Engineer: How does a small helical binder grip a surface where greasy side chains lie among charged ones? The target is an Apea-like HEPN domain-containing protein from Burkholderiales.

Target sequence: MPLINPFSTLAVPKELVVEFLGCFARCEYAMKASTYARDDHGIAAAAWQRLANDAGAWVQVQAGTPLDEAIELLTTAPPRLQSFGGGWQAVPLRGGHRLAQAIDAAVRVRHNLFHGGKHAPEAAPGRDAALVNAALVLVTAVVDQCPGDLRDAYNGA

Starting minibinder: SPPTRMQKDIVAALRSLAKSLTDAARATGDPKDKQDARDVIEVLKKYLVEEYGVDPAYVNRQFAPLS

Modelled complex:
Amino acid sequence: MPLINPFSTLAVPKELVVEFLGCFARCEYAMKASTYARDDHGIAAAAWQRLANDAGAWVQVQAGTPLDEAIELLTTAPPRLQSFGGGWQAVPLRGGHRLAQAIDAAVRVRHNLFHGGKHAPEAAPGRDAALVNAALVLVTAVVDQCPGDLRDAYNGA
Amino acid sequence: SPPTRMQKDIVAALRSLAKSLTDAARATGDPKDKQDARDVIEVLKKYLVEEYGVDPAYVNRQFAPLS
């Protein structure tokens, strides 16, 4: 079965996708070089769930800001997950609080990119671009406000 | 200049994306899809040089097999 060109059905500007993927990759590098590294069967991996749960203690979110709007979109209209056997389904976000749930959604955005040629099956125009932009805003804010060695690793320390 | 460890990791991640796009474009056989894949690769290369300061020669070598 030939692969579908993800850009033929994905209505997200190429520059935005590249920026998000670059930022996400840099964040994962930094997490693996910080206390947010985890052992996945002998391989270093980014501990996204632990970061998401901790972030509530130090991320400042002011009402009406782009960060607040990004969190709102990610938590109220999150990306769906692809079902075993095909199709897409709404799966509850993980996390004990709003911010952790938003971070879980942002990780879904990254993982859903280029699967099936669509980020999500919703019909609203511009939804995929809005989700990628929201994920970029959120991940950037989390790293920028994170205390300790994560931010240092992200900045090349 | 040799790339830093961070630069190597970011380049590897974006090259993996570029390979997936190239493989998908090849599978469809549509010339527009091939052009779209090439356009994305150029955006990726520009981004690495301009935003992360990666040596252009290194970027060119890493992405050359995908052309």
């Amino acid at each position: 079965m030939p692969l579908i060109n993800p850009f033929s059905t994905l209505a997200v500007p190429k520059e935005l996708v590249v920026e998000f993927l670059g930022c996400f990759a840099r964040c994962e590098y930094a997490m693996k070089a910080s206390t947010y590294a985890r052992d996945d069967h002998g391989i270093a991996a980014a501990a996204w769930q632990r970061l998401a749960n901790d972030a509530g203690a130090w991320v400042q979110v002011q009402a009406g800001t782009p960060l607040d709007e990004a969190i709102e979109l990610l938590t109220t209209a999150p990306p769906r997950l692809q079902s075993f056997g095909g199709g897409w389904q709404a799966v509850p976000l993980r996390g004990g609080h709003r911010l952790a749930q938003a971070i879980d959604a942002a990780v879904r955005v990254r993982h859903n990119l280029f699967h099936g040629g669509k980020h999500a099956p919703e019909a609203a125009p511009g939804r995929d671009a809005a989700l990628v932009n929201a994920a970029l805003v959120l991940v950037t804010a989390v790293v920028d406000q994170c205390p300790g060695d994560l931010r240092d690793a992200y900045n090349g320390a | 200049s040799p790339p830093t460890r961070m630069q190597k990791d970011i380049v590897a991640a974006l090259r993996s994306l570029a390979k997936s796009l190239t493989d998908a474009a090849r599978a469809t056989g549509d010339p527009k899809d091939k052009q779209d894949a090439r356009d994305v690769i150029e955006v990726l290369k520009k981004y690495l040089v301009e935003e992360y300061g990666v040596d252009p020669a290194y970027v060119n070598r890493q992405f050359a097999p995908l052309s």

Analyst: It has to cover the nonpolar surface without leaving buried charges unpaired. The start, our first reference, lays two helices across target residues including V18, L21, R26 and Y29. All structures and binding effects here are computed predictions, not measurements.

Engineer: Is the design with V to W at position 43 a weaker or stronger partner?

Analyst: Weaker, the prediction suggests. V43, on the binder's second helix, rests against target E15 and V18. Tryptophan yields no reliable pose, perhaps because its ring is too bulky.

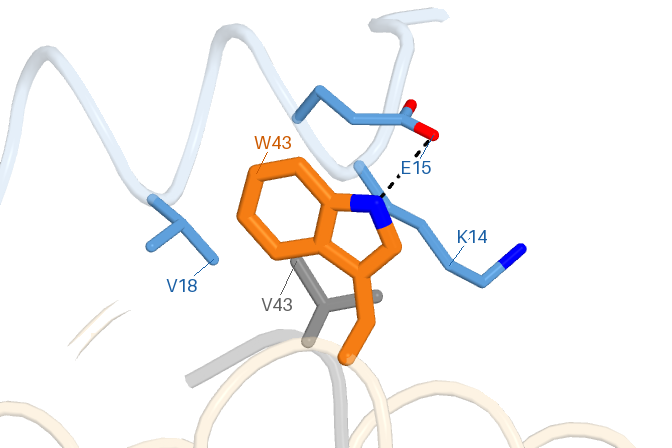
V to W at position 43, with the old side chain gray, the new orange, and target K14, E15 and V18 blue. Only one of the repeated predictions is pictured each time, with dashes for its possible hydrogen bonds; some don't hold up in repeat predictions, and the text doesn't count them.

Engineer: Classify L to Y at position 14: enhancing, neutral or detrimental?

Analyst: Detrimental, as modelled. L14, on the first helix, meets target L21. The variant's placement is uncertain; a larger ring with a hydroxyl may suit this greasy spot poorly.

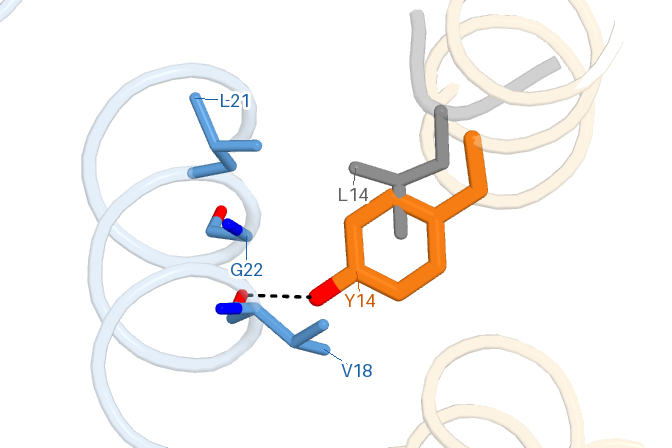
L to Y at position 14, with target V18, L21 and G22.

Engineer: Does L to Y at position 44 damage the interface?

Analyst: Yes, predicted binding suffers. L44, on the second helix, leans on target V18. Tyrosine gives no trustworthy arrangement, possibly for lack of room.

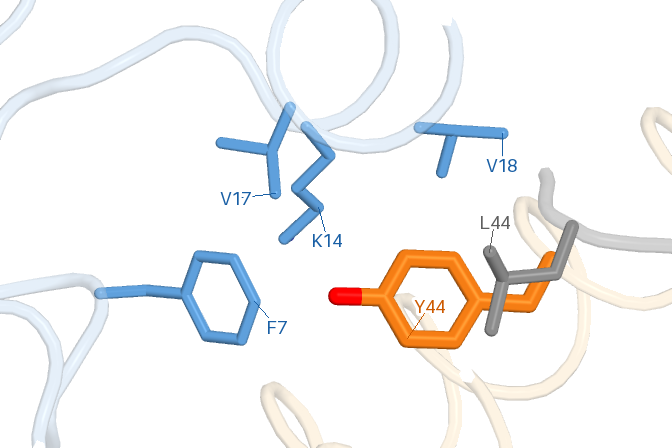
L to Y at position 44, with target F7, K14, V17 and V18.

Engineer: Is the design with R to E at position 5 and Y to Q at position 47 weaker or stronger?

Analyst: Weaker, by prediction. In the reference, R5 touches target Y29, while Y47 covers target V18, E19 and G22. The new contacts are uncertain, and neither edit can be blamed alone.

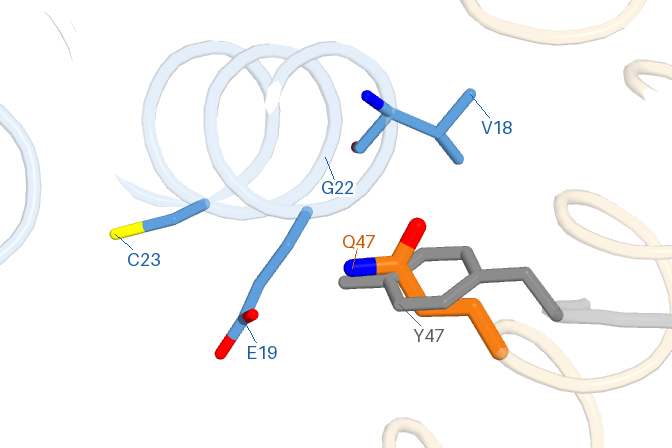
Y to Q at position 47, with target V18, E19, G22 and C23.

Engineer: How would you classify D to A at position 36?

Analyst: Detrimental to predicted affinity. D36, on the second helix, only grazes target N5 and K14, and the variant has no dependable pose, so contacts don't explain the loss.

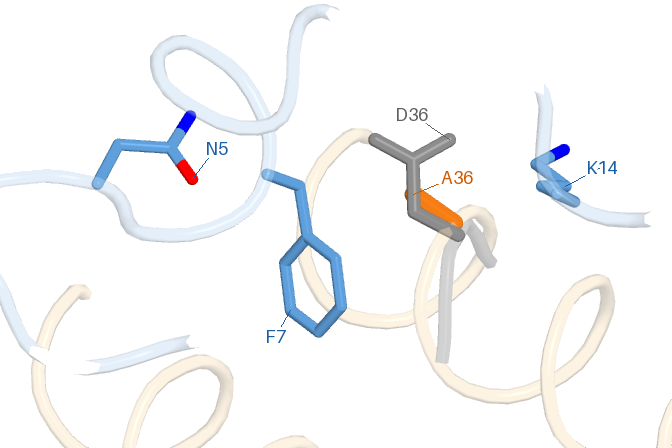
D to A at position 36, with target N5, F7 and K14.

Engineer: Does M to V at position 6 harm the interface?

Analyst: Yes, binding is expected to suffer. M6, early in the first helix, lies against target R26 and Y29. Valine may lack the reach, though its placement is unresolved.

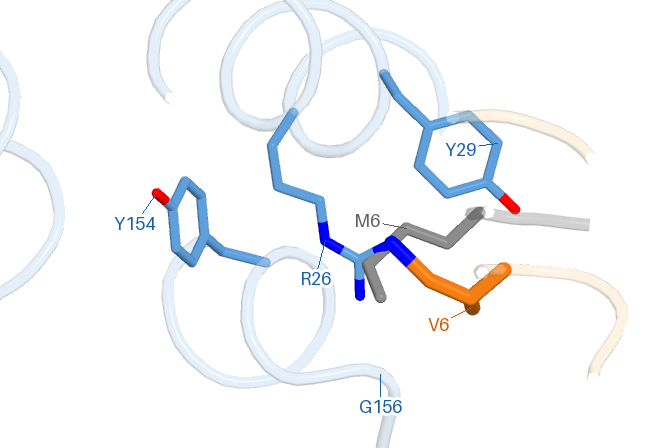
M to V at position 6, with target R26, Y29, Y154 and G156.

Engineer: Does L to R at position 44 make a weaker or stronger partner?

Analyst: Weaker, as computed, with no convincing pose. Arginine presumably brings too much length and charge to where leucine meets the nonpolar target V18.

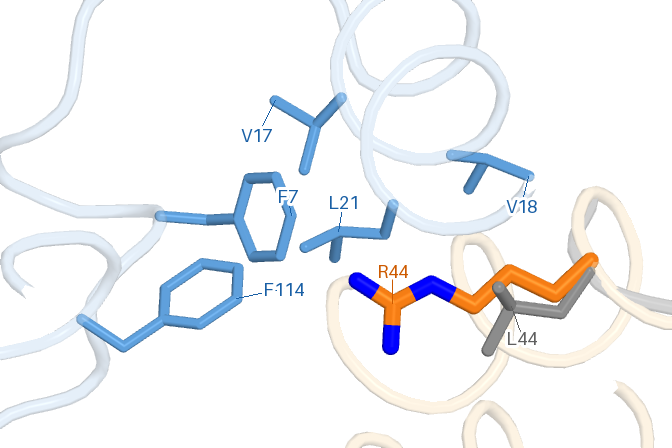
L to R at position 44, laid onto the reference's pose, with target F7, V17, V18, L21 and F114.

Engineer: Classify R to P at position 5 together with A to E at position 13.

Analyst: Greatly enhancing, in the prediction. On the first helix, A13 only brushes target A25, whereas E13 forms a salt bridge with target R110. P5 keeps little of arginine's contact with target Y29, and binder D36 gains a hydrogen bond to target N5. The charge pairing plausibly helps, but the edits' effects can't be separated. This design becomes the reference.

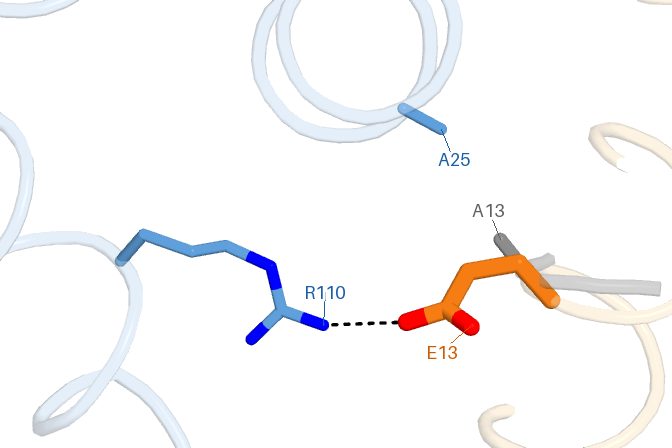
A to E at position 13, with target A25 and R110.

Engineer: Can you tell me whether M to I at position 6 damages the interface?

Analyst: Yes, predicted binding suffers badly. Methionine's fit against target R26 and Y29 gives way to an uncertain pose. Isoleucine is also nonpolar, so shape seems to matter.

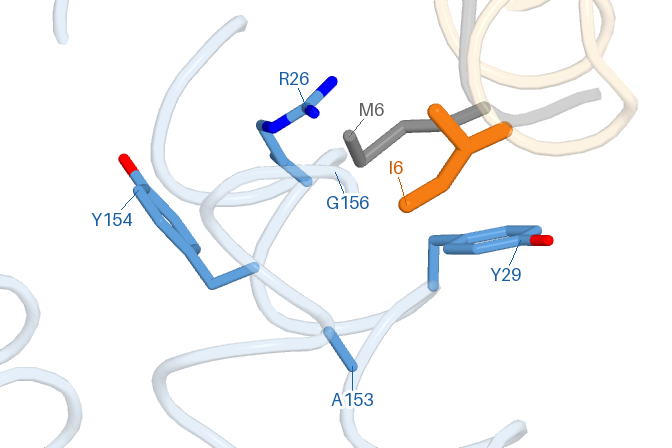
M to I at position 6, with target R26, Y29, A153, Y154 and G156.

Engineer: On this reference, is L to Y at position 44 weaker or stronger?

Analyst: Far weaker, as modelled. Again the binder can't be placed reliably, consistent with crowding where leucine sits beside target V18.

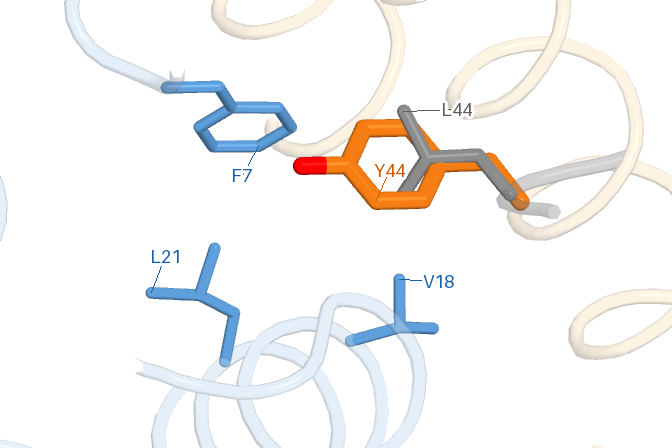
L to Y at position 44, with target F7, V18 and L21.

Engineer: Is M to Q at position 6 enhancing, neutral or detrimental?

Analyst: Strongly detrimental, by prediction, with no settled pose. Glutamine has roughly methionine's length, but its polar amide probably packs less well against target R26 and Y29.

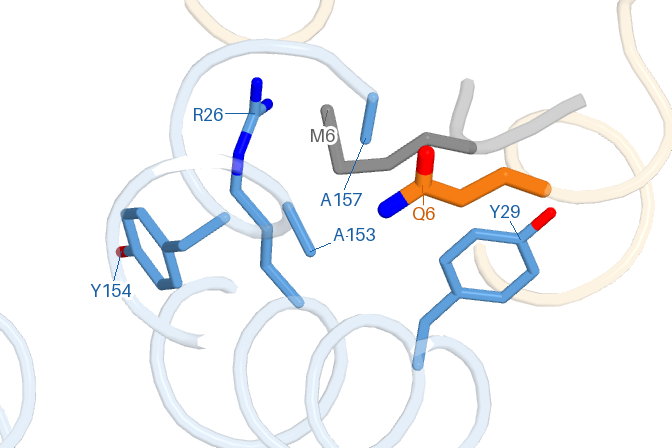
M to Q at position 6, with target R26, Y29, A153, Y154 and A157.

Engineer: Does L to F at position 17 damage the interface?

Analyst: No, it is predicted to benefit binding. L17, on the first helix, touches target L21 and F114. F17 keeps both and adds target V17 and L113. The ring appears to fill this hydrophobic patch better, although binder D33 loses its hydrogen bond to target N5. F17 joins the reference.

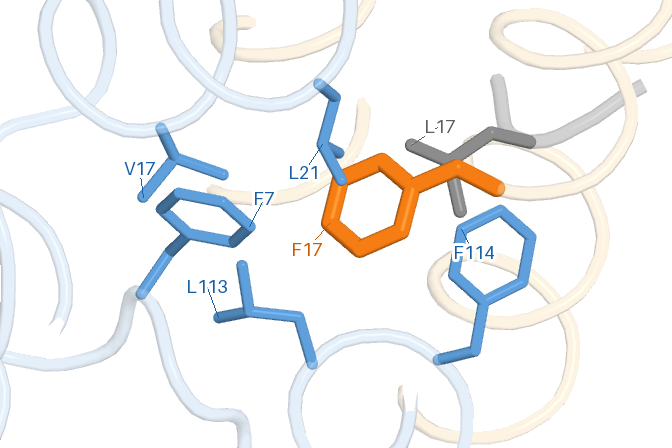
L to F at position 17, with target F7, V17, L21, L113 and F114.

Engineer: With F17 present, is M to V at position 6 weaker or stronger?

Analyst: Weaker, the prediction indicates. Valine retains target Y29 and picks up A157 but loses R26, while binder I10 loses target A25. Methionine's long, flexible chain seems better at spanning this surface.

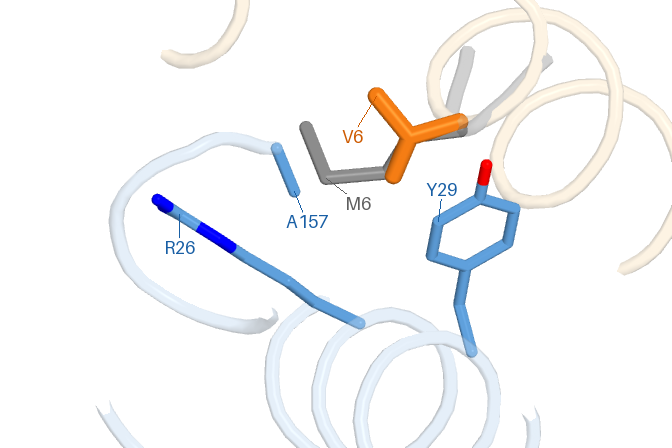
M to V at position 6, with target R26, Y29 and A157.

Engineer: Classify the effect of L to A at position 44.

Analyst: Enhancing, as computed. Alanine hardly reaches leucine's partner, target V18, but binder L14 now meets that residue. Binder E13 also gains target L21 and is no longer near the like-charged target E28. A small side chain may let the helices settle better, which fits the losses with tyrosine and arginine. A44 joins the reference.

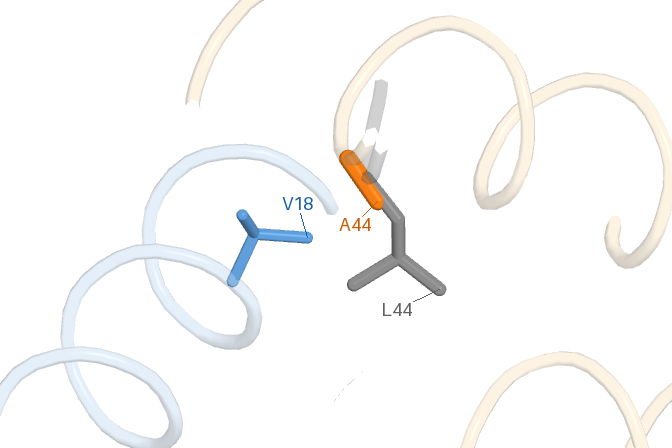
L to A at position 44, with target V18.

Engineer: Does V to A at position 40 hurt the interface?

Analyst: No, predicted binding holds. Either side chain touches target K14 from the second helix, so valine's extra bulk seems dispensable, though binder M6 loses target Y154. The reference keeps valine.

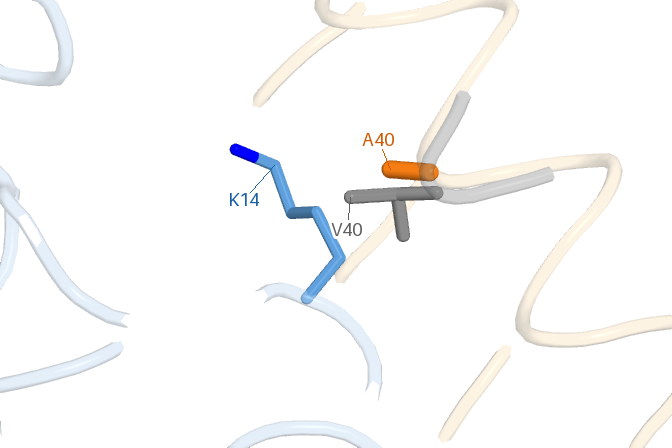
V to A at position 40, with target K14.

Engineer: Is the design with A to T at position 24 weaker or stronger?

Analyst: Apparently neither, as modelled. A24, on the first helix, has no consistent partner. Threonine contacts target L3, I4 and K118 and hydrogen-bonds to the I4 backbone. Those additions bring no evident gain, perhaps because the target's N-terminal stretch is flexible. Alanine stays.

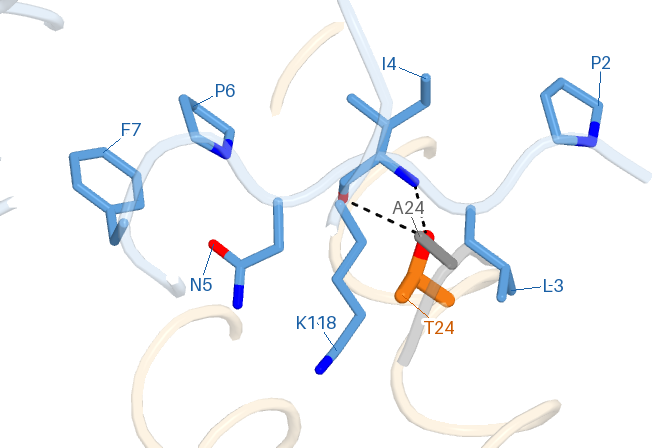
A to T at position 24, with target residues P2 through F7 and K118.

Engineer: How would you classify S to V at position 20?

Analyst: Neutral for predicted affinity. Both side chains merely skim target F114 from the first helix, so valine probably buries little extra surface. The reference is unchanged.

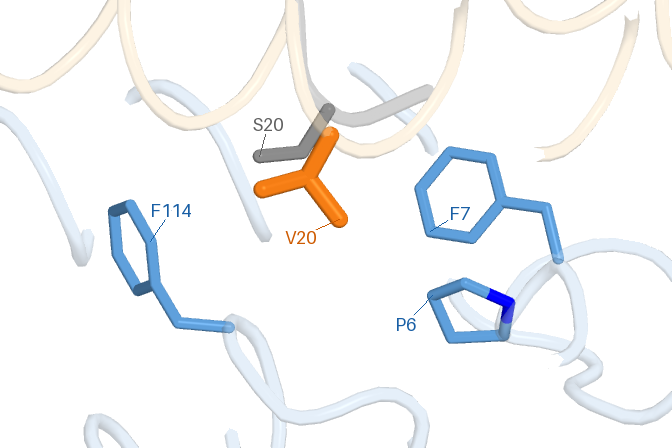
S to V at position 20, with target P6, F7 and F114.

Engineer: Does S to A at position 20 damage the interface?

Analyst: No, binding is expected to hold. Alanine rests on target F7 where serine skims target F114, suggesting that several small residues fit here. Serine stays.

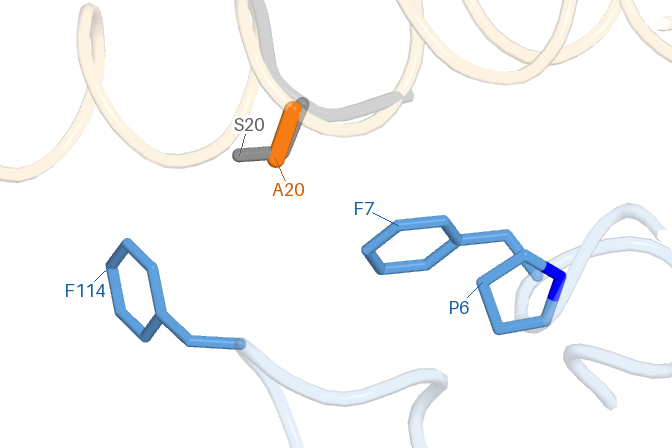
S to A at position 20, with target P6, F7 and F114.

Engineer: Which design ranks best overall?

Analyst: The one carrying P5, E13, F17 and A44. It is predicted to bind far better than the start, with a confidently modelled interface.

Its sequence: SPPTPMQKDIVAELRSFAKSLTDAARATGDPKDKQDARDVIEVAKKYLVEEYGVDPAYVNRQFAPLS

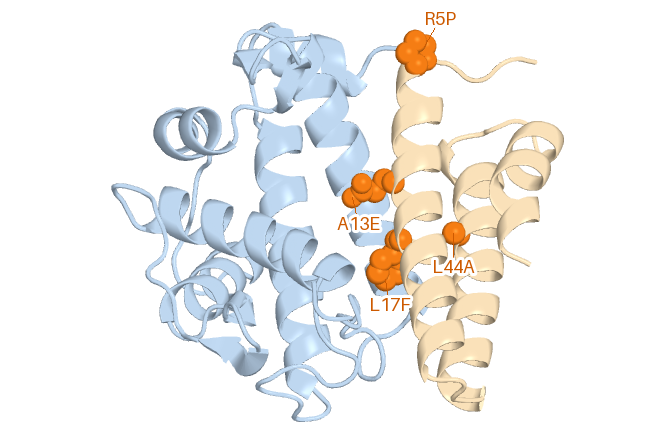
The final complex, with the target pale blue, the binder pale orange, and side chains that differ from the start as orange spheres.

Engineer: What does this target want from a binder?

Analyst: The predictions favor a nonpolar center, with phenylalanine at binder position 17 against target F7, V17, L21, L113 and F114, and leucine at 14 against target V18 and L21. Position 6 prefers methionine, reaching target R26, Y29 and Y154. On the second helix, V43 and Y47 cover target V18, while position 44 does best small.

Around that center they favor complementary charges. Binder E13, introduced together with P5, pairs with target R110, binder D9 with target K32, and binder D36 and D39 with target K14.

They disfavor beta-branched or polar replacements at 6, tyrosine at 14, alanine at 36, tryptophan at 43, and tyrosine or arginine at 44. Modest swaps at 20, 24 and 40 change little, so an added contact alone is no reason to expect tighter binding.